A nanobody on a bacterial response regulator: variants worked through one at a time

Target, a response regulator transcription factor from an Anaerolineae bacterium (perhaps one domain of it): MSKVRVILADNESQVRQALHILLDHEMNMLVVGEASDAESLVEQTQISLPDLVLLDWELPGLSPTDPLSTLRSTCPNLQVIALSDWPGGQRQAIKAGANAFVSKVDSPERLLNALHAMDTKIKNS

Starting binder, a 121-residue nanobody: QVQLVESGGGLVQAGGSLRLSCAASGFTSSNLVMRWYRQAPGKEREWVAAIVSDSGKTNYADSVKGRFTISRDNAKNTVYLQMNSLKPEDTAVYYCNVQEFISYRGSYSYWGQGTQVTVSA

Backbone model:
């Protein structure tokens, strides 16, 4: 059974480390790449072919008007969970094409619930 | 012990074809991404193609799309690069790269020694 393949895209290395531990220990998902800016995220998506990106919505270099199109030109079925310190950004993130939104200031259970839902969705597709 | 053995390089005229092979062994995980990179004299190493070991999903650099095909033989743990319609600009040392993902410990990346491809005008 193939694990969901995840890229962690966040400017802060400590955040990526925490997410990596969460995915390894709680979600049986495989981290296949990390990115600290939009350019490296595009590169990592091209060379690692992920199923899911955990995407800091404030990632440096992310297009303000069309942030996901380049990623999806490579991976058309790519799922994106948008993460933000700004909890009011949910509508914008979903309108821009994110599949889910989680506030970074909420409890870790909110992220885990989103990850469980995403795991089910990807495995049923 | 992980080993990567590349073969198939050589000299070919523009418009010709070559098939590169990379025999991979010694991995403890089936979670592999297998890739080809190349490096021309005086240039940085660049990514060429990737294949996910279990799903068989592939991707290519724009410069080789439609001309190169990456594939693998799971029984032999071998990755191939079929290179058609070769151009002088494809002249480079081609490197096999395998990234092994191990959930608890992250990942390990391995490189072959490279095989020379020379495309004459």
């Amino acid at each position: 059974m193939s694990k969901v393949r995840v890229i962690l895209a966040d400017n802060e290395s400590q955040v990526r480390q925490a997410l990596h531990i969460l995915l390894d220990h709680e979600m049986n998902m495989l981290v296949v790449g990390e990115a600290s800016d939009a350019e490296s995220l595009v590169e990592q998506t091209q060379i690692s072919l992920p199923d899911l990106v955990l995407l800091d919505w404030e990632l440096p270099g992310l297009s303000p008007t069309d942030p996901l199109s380049t990623l999806r030109s490579t991976c058309p079925n790519l799922q994106v969970i948008a993460l933000s310190d700004w909890p009011g950004g949910q509508r914008q993130a979903i309108k821009a094409g994110a599949n889910a939104f989680v506030s970074k200031v909420d409890s870790p259970e909110r992220l885990l619930n989103a990850l469980h839902a995403m795991d089910t969705k990807i495995k049923n597709s | 012990q992980v080993q990567l053995v590349e073969s198939g390089g050589g000299l070919v005229q523009a418009g010709g074809s070559l098939r590169l092979s990379c025999a991979a062994s010694g991995f403890t995980s089936s979670n592999l991404v297998m890739r080809w990179y190349r490096q021309a004299p005086g240039k940085e190493r660049e990514w060429v193609a990737a294949i996910v070991s279990d799903s068989g999903k592939t991707n290519y650099a724009d410069s080789v799309k439609g001309r190169f095909t990456i594939s693998r033989d799971n029984a032999k743990n071998t990755v191939y690069l079929q290179m058609n319609s070769l151009k002088p600009e494809d002249t480079a040392v081609y490197y096999c790269n395998v990234q092994e993902f191990i959930s608890y410990r992250g990942s390990y990346s391995y490189w072959g020694q490279g095989t020379q491809v020379t495309v004459s005008a």

The site on the target is a mixed surface. Nonpolar side chains (L30, V32, I47, L49) lie among charged ones: K3 and R5 are positive, while D24, E26 and D51 are negative. The nanobody meets it with all three CDRs and one framework residue, W47, which packs on target Q46 and I47. Binder residues are numbered sequentially along the chain shown, not by an antibody scheme. Every structure and every binding outcome here is computed; none has been measured in a laboratory. Each variant is compared with the template, meaning the best design so far, and the starting binder is the first template.

Q: Take V52I/D54A/S103N. In the template, V52 (CDR2) packs on target R5 and L49, D54 (CDR2) H-bonds to target S2, and S103 (CDR3) H-bonds to target K3. What does the variant do to the strength of the complex?

A: It is predicted to weaken it greatly, so the template stays. The model gives no placement reliable enough to show new contacts, and the three mutations can't be judged separately. One likely contributor is D54A, because alanine's side chain cannot hydrogen-bond to S2.

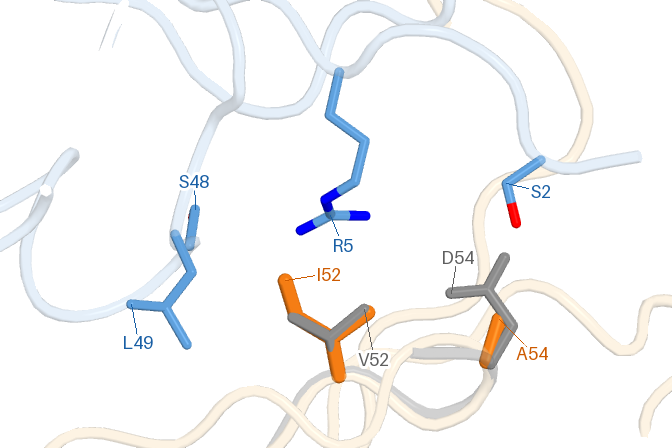
V52I and D54A near target S2, R5, S48 and L49, with the old side chains gray, the new ones orange and the target's residues blue. In every panel, a dashed line is a polar contact in that particular model; the text follows the consensus of the predictions, so the two can differ.

Q: Next is K57R/N59V, both in CDR2. K57 packs on target L49 and forms a salt bridge with target D51; N59 packs on L49 and H-bonds to the backbone of target Q46. Is it true, as my colleague thinks, that this variant binds more poorly than the template?

A: Your colleague is probably right: binding is predicted to be weaker, and the template stays. R57 keeps the salt bridge with D51 and adds H-bonds to the backbone of L49 and P50, but it also brings a like charge close to target R5. V59 still packs on L49. The whole pose shifts, and binder R35 no longer packs on target I47. A likely factor is that valine's side chain cannot replace N59's H-bond to Q46.

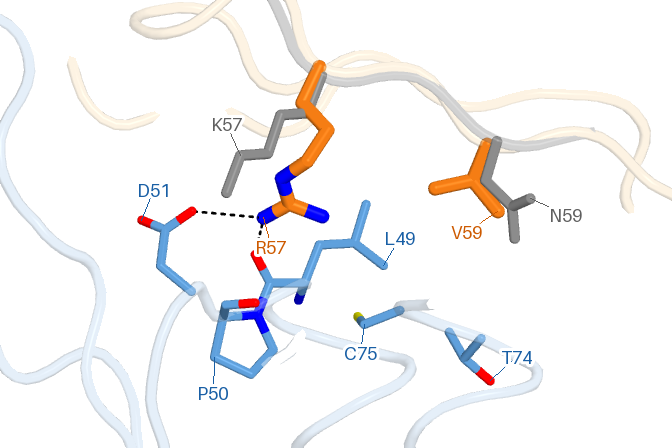
K57R and N59V near target L49, P50, D51, T74 and C75, with the old binder laid onto the new pose.

Q: Thinking about V52W/F101N/Y104N. V52 packs on target R5 and L49, F101 (CDR3) packs on target L30 and V32, and Y104 (CDR3) makes only slight contact with target D24 and H25. Worth it?

A: Probably not; a large drop in binding is predicted, and the template is kept. No dependable pose comes out, so the new contacts are unknown. F101N may be part of the trouble, since a small polar side chain is a poor match for nonpolar L30 and V32.

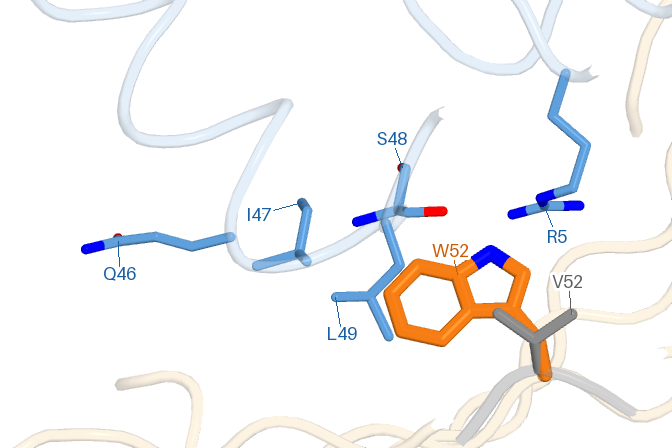
V52W near target R5, Q46, I47, S48 and L49, with the variant laid onto the earlier design's pose.

Q: How does V33F/R35G/N59R change affinity for the target? V33 (CDR1) lightly touches target R5 and I47. R35 (CDR1) packs on I47 and H-bonds to its backbone and to target S48. N59 H-bonds to the backbone of Q46 and packs on L49.

A: It probably lowers it by a wide margin, so the template is unchanged. The model cannot place this variant with confidence. Glycine has no side chain to make R35's H-bonds, which may explain part of the loss.

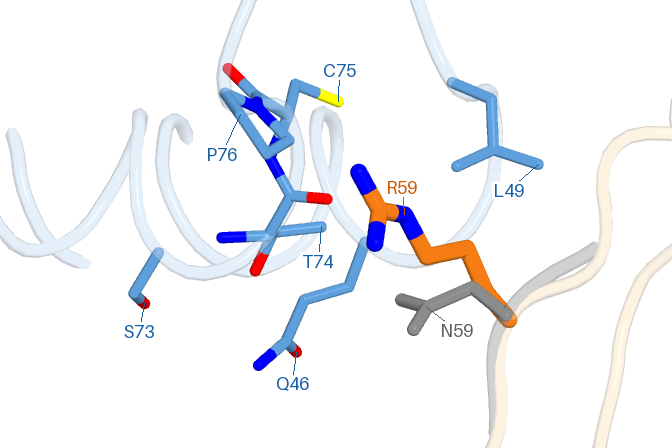
N59R near target Q46, L49, S73, T74, C75 and P76, with the variant laid onto the earlier design's pose.

Q: Consider N31L/R35K/A50R. N31 (CDR1) packs on target L30, R35 holds target I47 and S48 as before, and A50 (CDR2) packs on I47. What happens to the strength of the complex?

A: It is expected to be much weaker, and the template stays. The predicted pose is too uncertain to read. A50R is a plausible culprit, because it puts a large charged side chain where a small one sat against I47, but the other two mutations could matter as much.

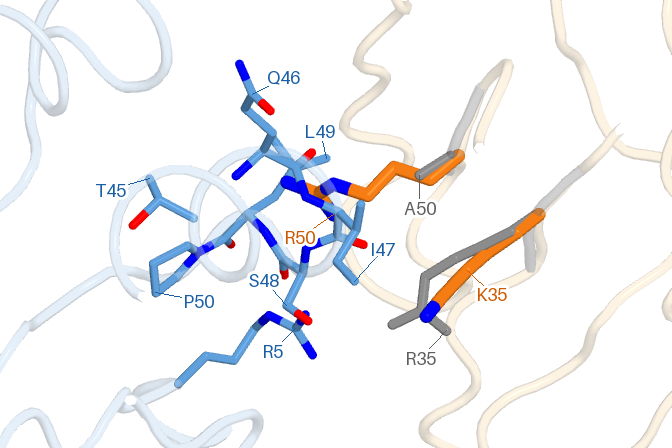
A50R and R35K near target R5, T45, Q46, I47, S48, L49 and P50, with the variant laid onto the earlier design's pose.

Q: Now N59Y/Y104R/G106S. N59 has its H-bond to the Q46 backbone and its packing on L49, Y104 slightly touches D24 and H25, and G106 (CDR3) grazes target H20. My colleague expects poorer binding than the template. Your opinion?

A: I'd agree with your colleague: the prediction is a steep loss, and the template holds. With no trustworthy pose, the contacts don't explain which mutation is responsible.

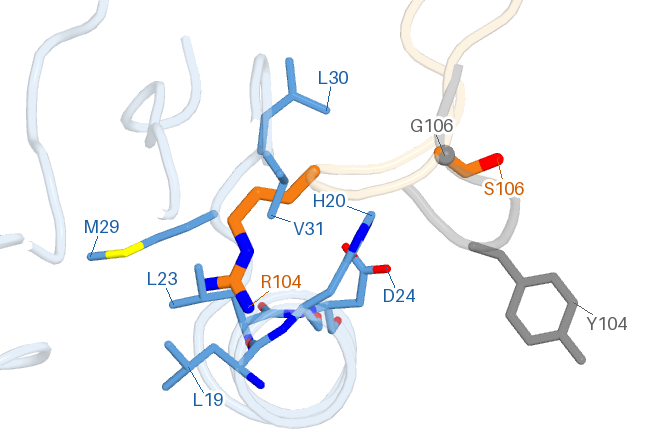
Y104R and G106S near target L19, H20, L23, D24, M29, L30 and V31, with the variant laid onto the earlier design's pose.

Q: Thinking about S29F/N59Y/Y104R, which repeats two of those mutations. S29 (CDR1) has no steady contact with the target; N59 and Y104 start from the contacts just described. Worth it?

A: Probably not; binding is predicted to fall, though less drastically than for the previous variant. The template remains. This time there is a pose to read. F29 still finds no steady contact, Y59 packs on target L49 and C75, and R104 gains a salt bridge with target D24. But the pose shifts: binder W47 loses its packing on Q46 and I47, and R35 loses its H-bond to S48. The new salt bridge apparently doesn't make up for these losses.

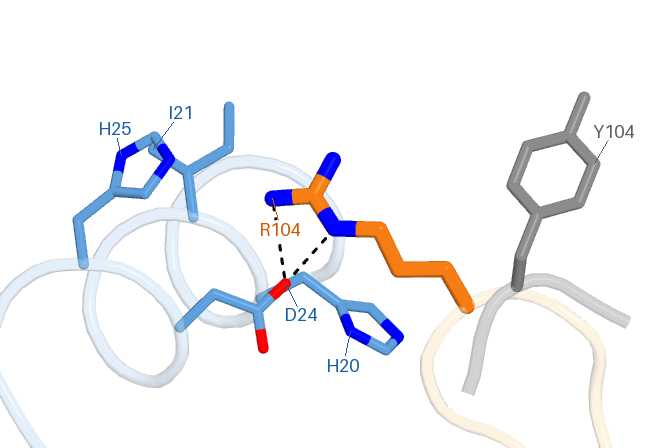
Y104R near target H20, I21, D24 and H25, with the old binder laid onto the new pose.

Q: How does A50N/V52I/K57A, all in CDR2, change affinity? A50 packs on target I47, V52 on R5 and L49, and K57 on L49 while also pairing with D51.

A: It probably lowers it severely, and the template stays. No clear pose emerges. K57A may contribute, since uncharged alanine cannot form the salt bridge with D51.

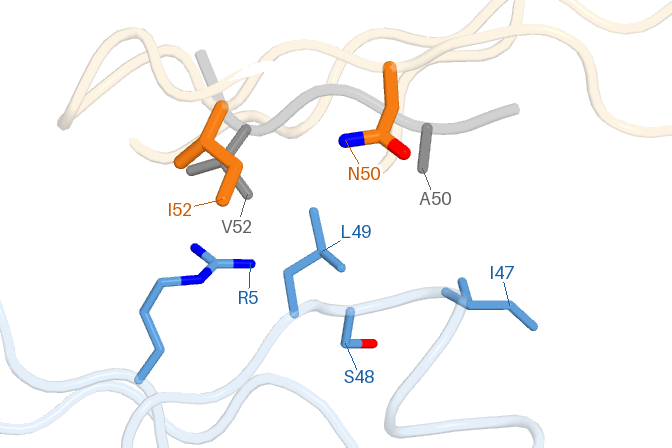
V52I and A50N near target R5, I47, S48 and L49.

Q: F101L/S103Y changes two CDR3 residues. F101 packs on target L30 and V32, and S103 H-bonds to target K3. What does the variant do to the strength of the complex?

A: It is predicted to reduce it sharply, leaving the template in place. The model is unsure where this binder sits. Leucine is nonpolar but has no aromatic ring, so it may cover L30 and V32 less well; S103Y could be equally to blame.

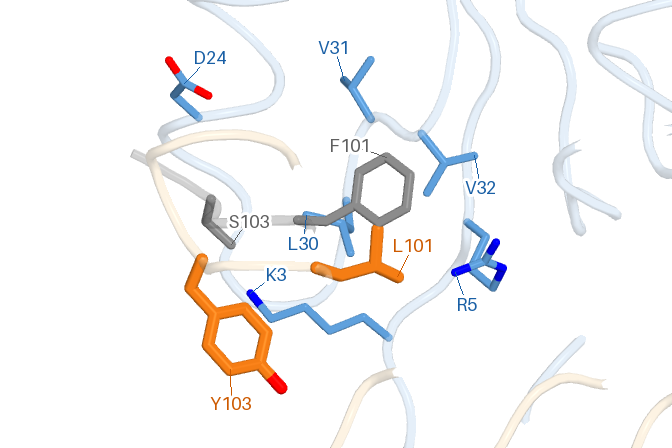
F101L and S103Y near target K3, R5, D24, L30, V31 and V32.

Q: V52I/F101L/G106A looks conservative. V52 packs on R5 and L49, F101 on L30 and V32, and G106 only grazes H20. Does it bind more poorly than the template, as my colleague thinks?

A: Yes, and by a lot, according to the prediction. The template is retained. The pose is not dependable, and nothing in the contacts accounts for so large a drop from such modest changes.

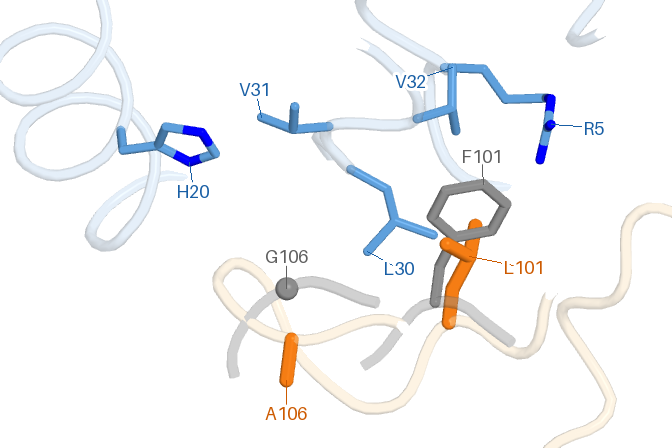
F101L and G106A near target R5, H20, L30, V31 and V32.

Q: Thinking about D54I/T58K/F101V. D54 H-bonds to target S2, T58 (CDR2) lightly touches target L49, and F101 packs on L30 and V32. Worth it?

A: Probably not; predicted binding falls heavily, and the template is kept. Again the modelled placement can't be relied on. Isoleucine's side chain, like the alanine tried earlier at 54, cannot hydrogen-bond to S2, which may be one factor among three.

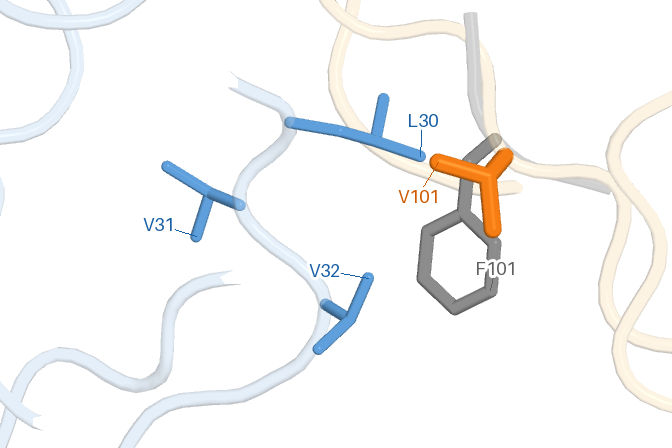
F101V near target L30, V31 and V32, with the variant laid onto the earlier design's pose.

Q: How does A50S/S103K change affinity for the target? A50 packs on target I47, and S103 H-bonds to target K3.

A: It probably raises it, and both mutations carry forward into the new template. S50 H-bonds to the backbone of I47. K103 gives up the contact with K3, H-bonds to the backbone of target L23, D24, E26 and M29, and packs on D24. Y104 also gains an H-bond to the D24 backbone. A long, positively charged side chain likely suits a stretch that holds acidic D24 and E26, though the two mutations were not tested apart.

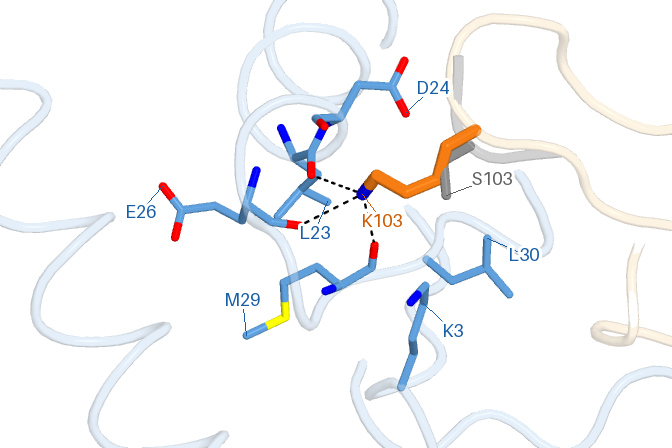
S103K near target K3, L23, D24, E26, M29 and L30.

Q: On the new template comes V52Q/F101L. V52 still packs on R5 and L49, and F101 on L30 and V32. What does the variant do to the strength of the complex?

A: It is predicted to weaken it greatly, so the template with S50 and K103 stays. No pose is firm enough to interpret. Glutamine puts a polar group where V52 packed on nonpolar L49, a possible reason, but F101L came along too.

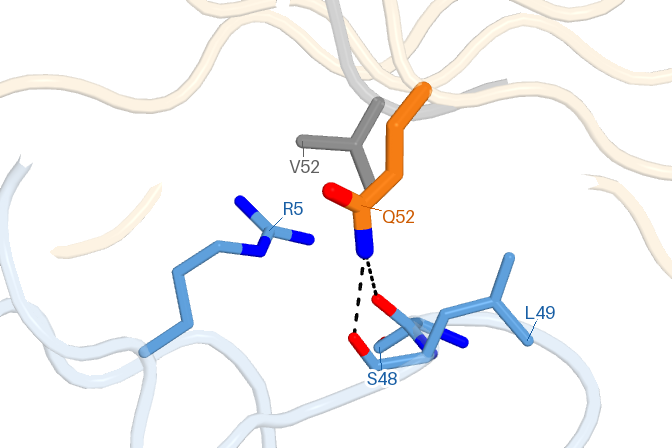
V52Q near target R5, S48 and L49.

Q: N31D/S50V/F101Y touches all three CDRs. N31 packs on target L30, S50 H-bonds to the I47 backbone, and F101 packs on L30 and V32. My colleague thinks it binds more poorly than the template. Do you agree?

A: No, it is predicted to bind more strongly, and all three mutations join the template. D31 keeps its packing on L30 and adds a salt bridge with target K3. V50 swaps the H-bond for packing on I47 and L49. Y101 still packs on L30 and V32 and now H-bonds to the V32 backbone. K103 also packs on target M27. The opposite charges of D31 and K3 probably help, but the gain can't be shared out among the three.

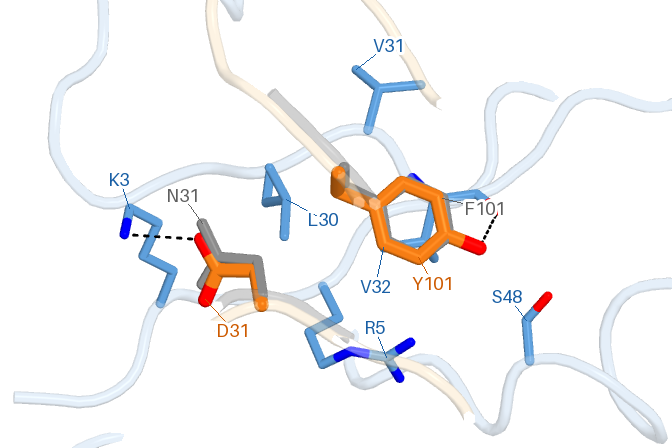
F101Y and N31D near target K3, R5, L30, V31, V32 and S48.

Q: Thinking about R35L/V52Y on this template. R35 packs on target I47 and H-bonds to its backbone, and V52 packs on R5 and L49. Worth it?

A: Probably not; a large loss of binding is predicted, and the template stands. The model settles on no convincing pose. Leucine's side chain cannot form R35's H-bond, a likely part of the cause.

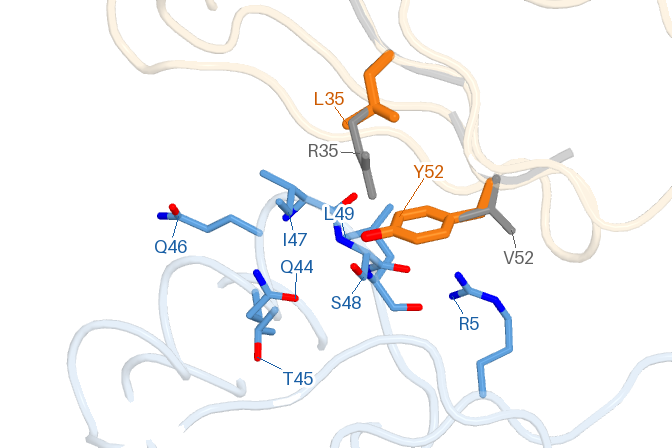
V52Y and R35L near target R5, Q44, T45, Q46, I47, S48 and L49, with the variant laid onto the earlier design's pose.

Q: How does R35K/Y101D change affinity? R35 has the same two contacts with I47, while Y101 packs on L30 and V32 and H-bonds to the V32 backbone.

A: It probably lowers it considerably, so the template is unchanged. K35 keeps only a faint touch on I47. D101 still packs on L30 and V32 but loses the H-bond to V32. Binder Q99 now H-bonds to that backbone instead, and Y104's own backbone H-bonds to D24. These gains seem not to offset the weakened hold on I47.

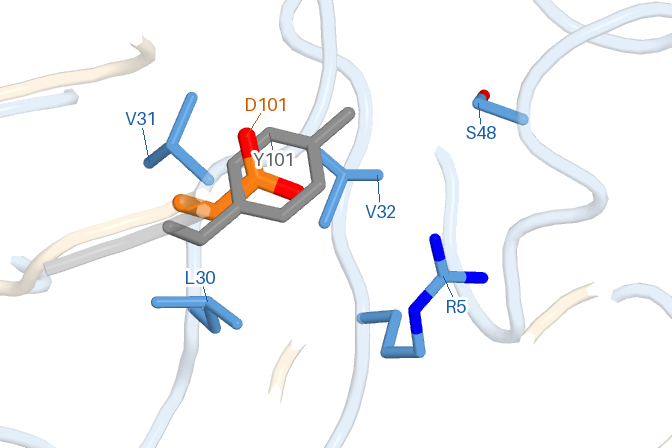
Y101D near target R5, L30, V31, V32 and S48.

The best design is therefore the template carrying N31D/A50V/F101Y/S103K relative to the start. It is predicted to bind far better than the starting binder, with a confidently modelled interface.

Final design: QVQLVESGGGLVQAGGSLRLSCAASGFTSSDLVMRWYRQAPGKEREWVAVIVSDSGKTNYADSVKGRFTISRDNAKNTVYLQMNSLKPEDTAVYYCNVQEYIKYRGSYSYWGQGTQVTVSA

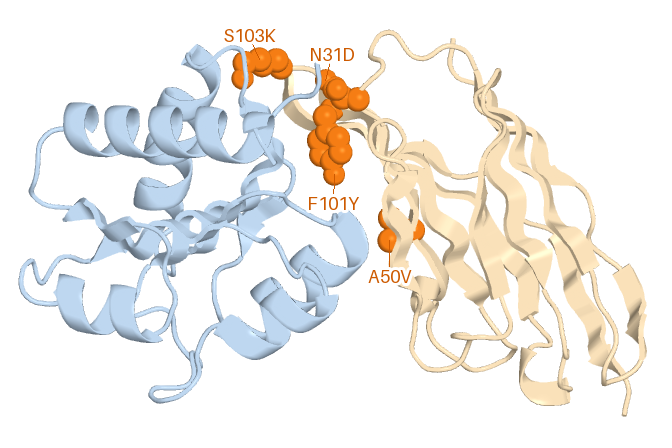
The whole final complex, with the target pale blue, the binder pale orange and the side chains that differ from the start shown as orange spheres.

What does this target want from a binder? The predictions favor an aromatic side chain at 101, over target L30 and V32: phenylalanine and tyrosine appear in the templates, while N, L, V and D appear only in variants that fell. At 103 they favor a long, positive side chain reaching toward D24 and E26, and at 31 an aspartate facing K3. Position 50, against I47, seems to want something modest in size; S and V came with gains, R and N with losses.

Other positions look best left alone. R35 holds I47, V52 packs on R5 and L49, and N59 H-bonds to the Q46 backbone; every replacement tried at these three came with a predicted loss. D54 by S2 and K57 by D51 follow the same pattern with fewer tests. Avoid giving up the H-bonding side chains at 35 and 59, and avoid trading V52 even for a close relative. Because every variant combined mutations, these are leanings for each position, not proof.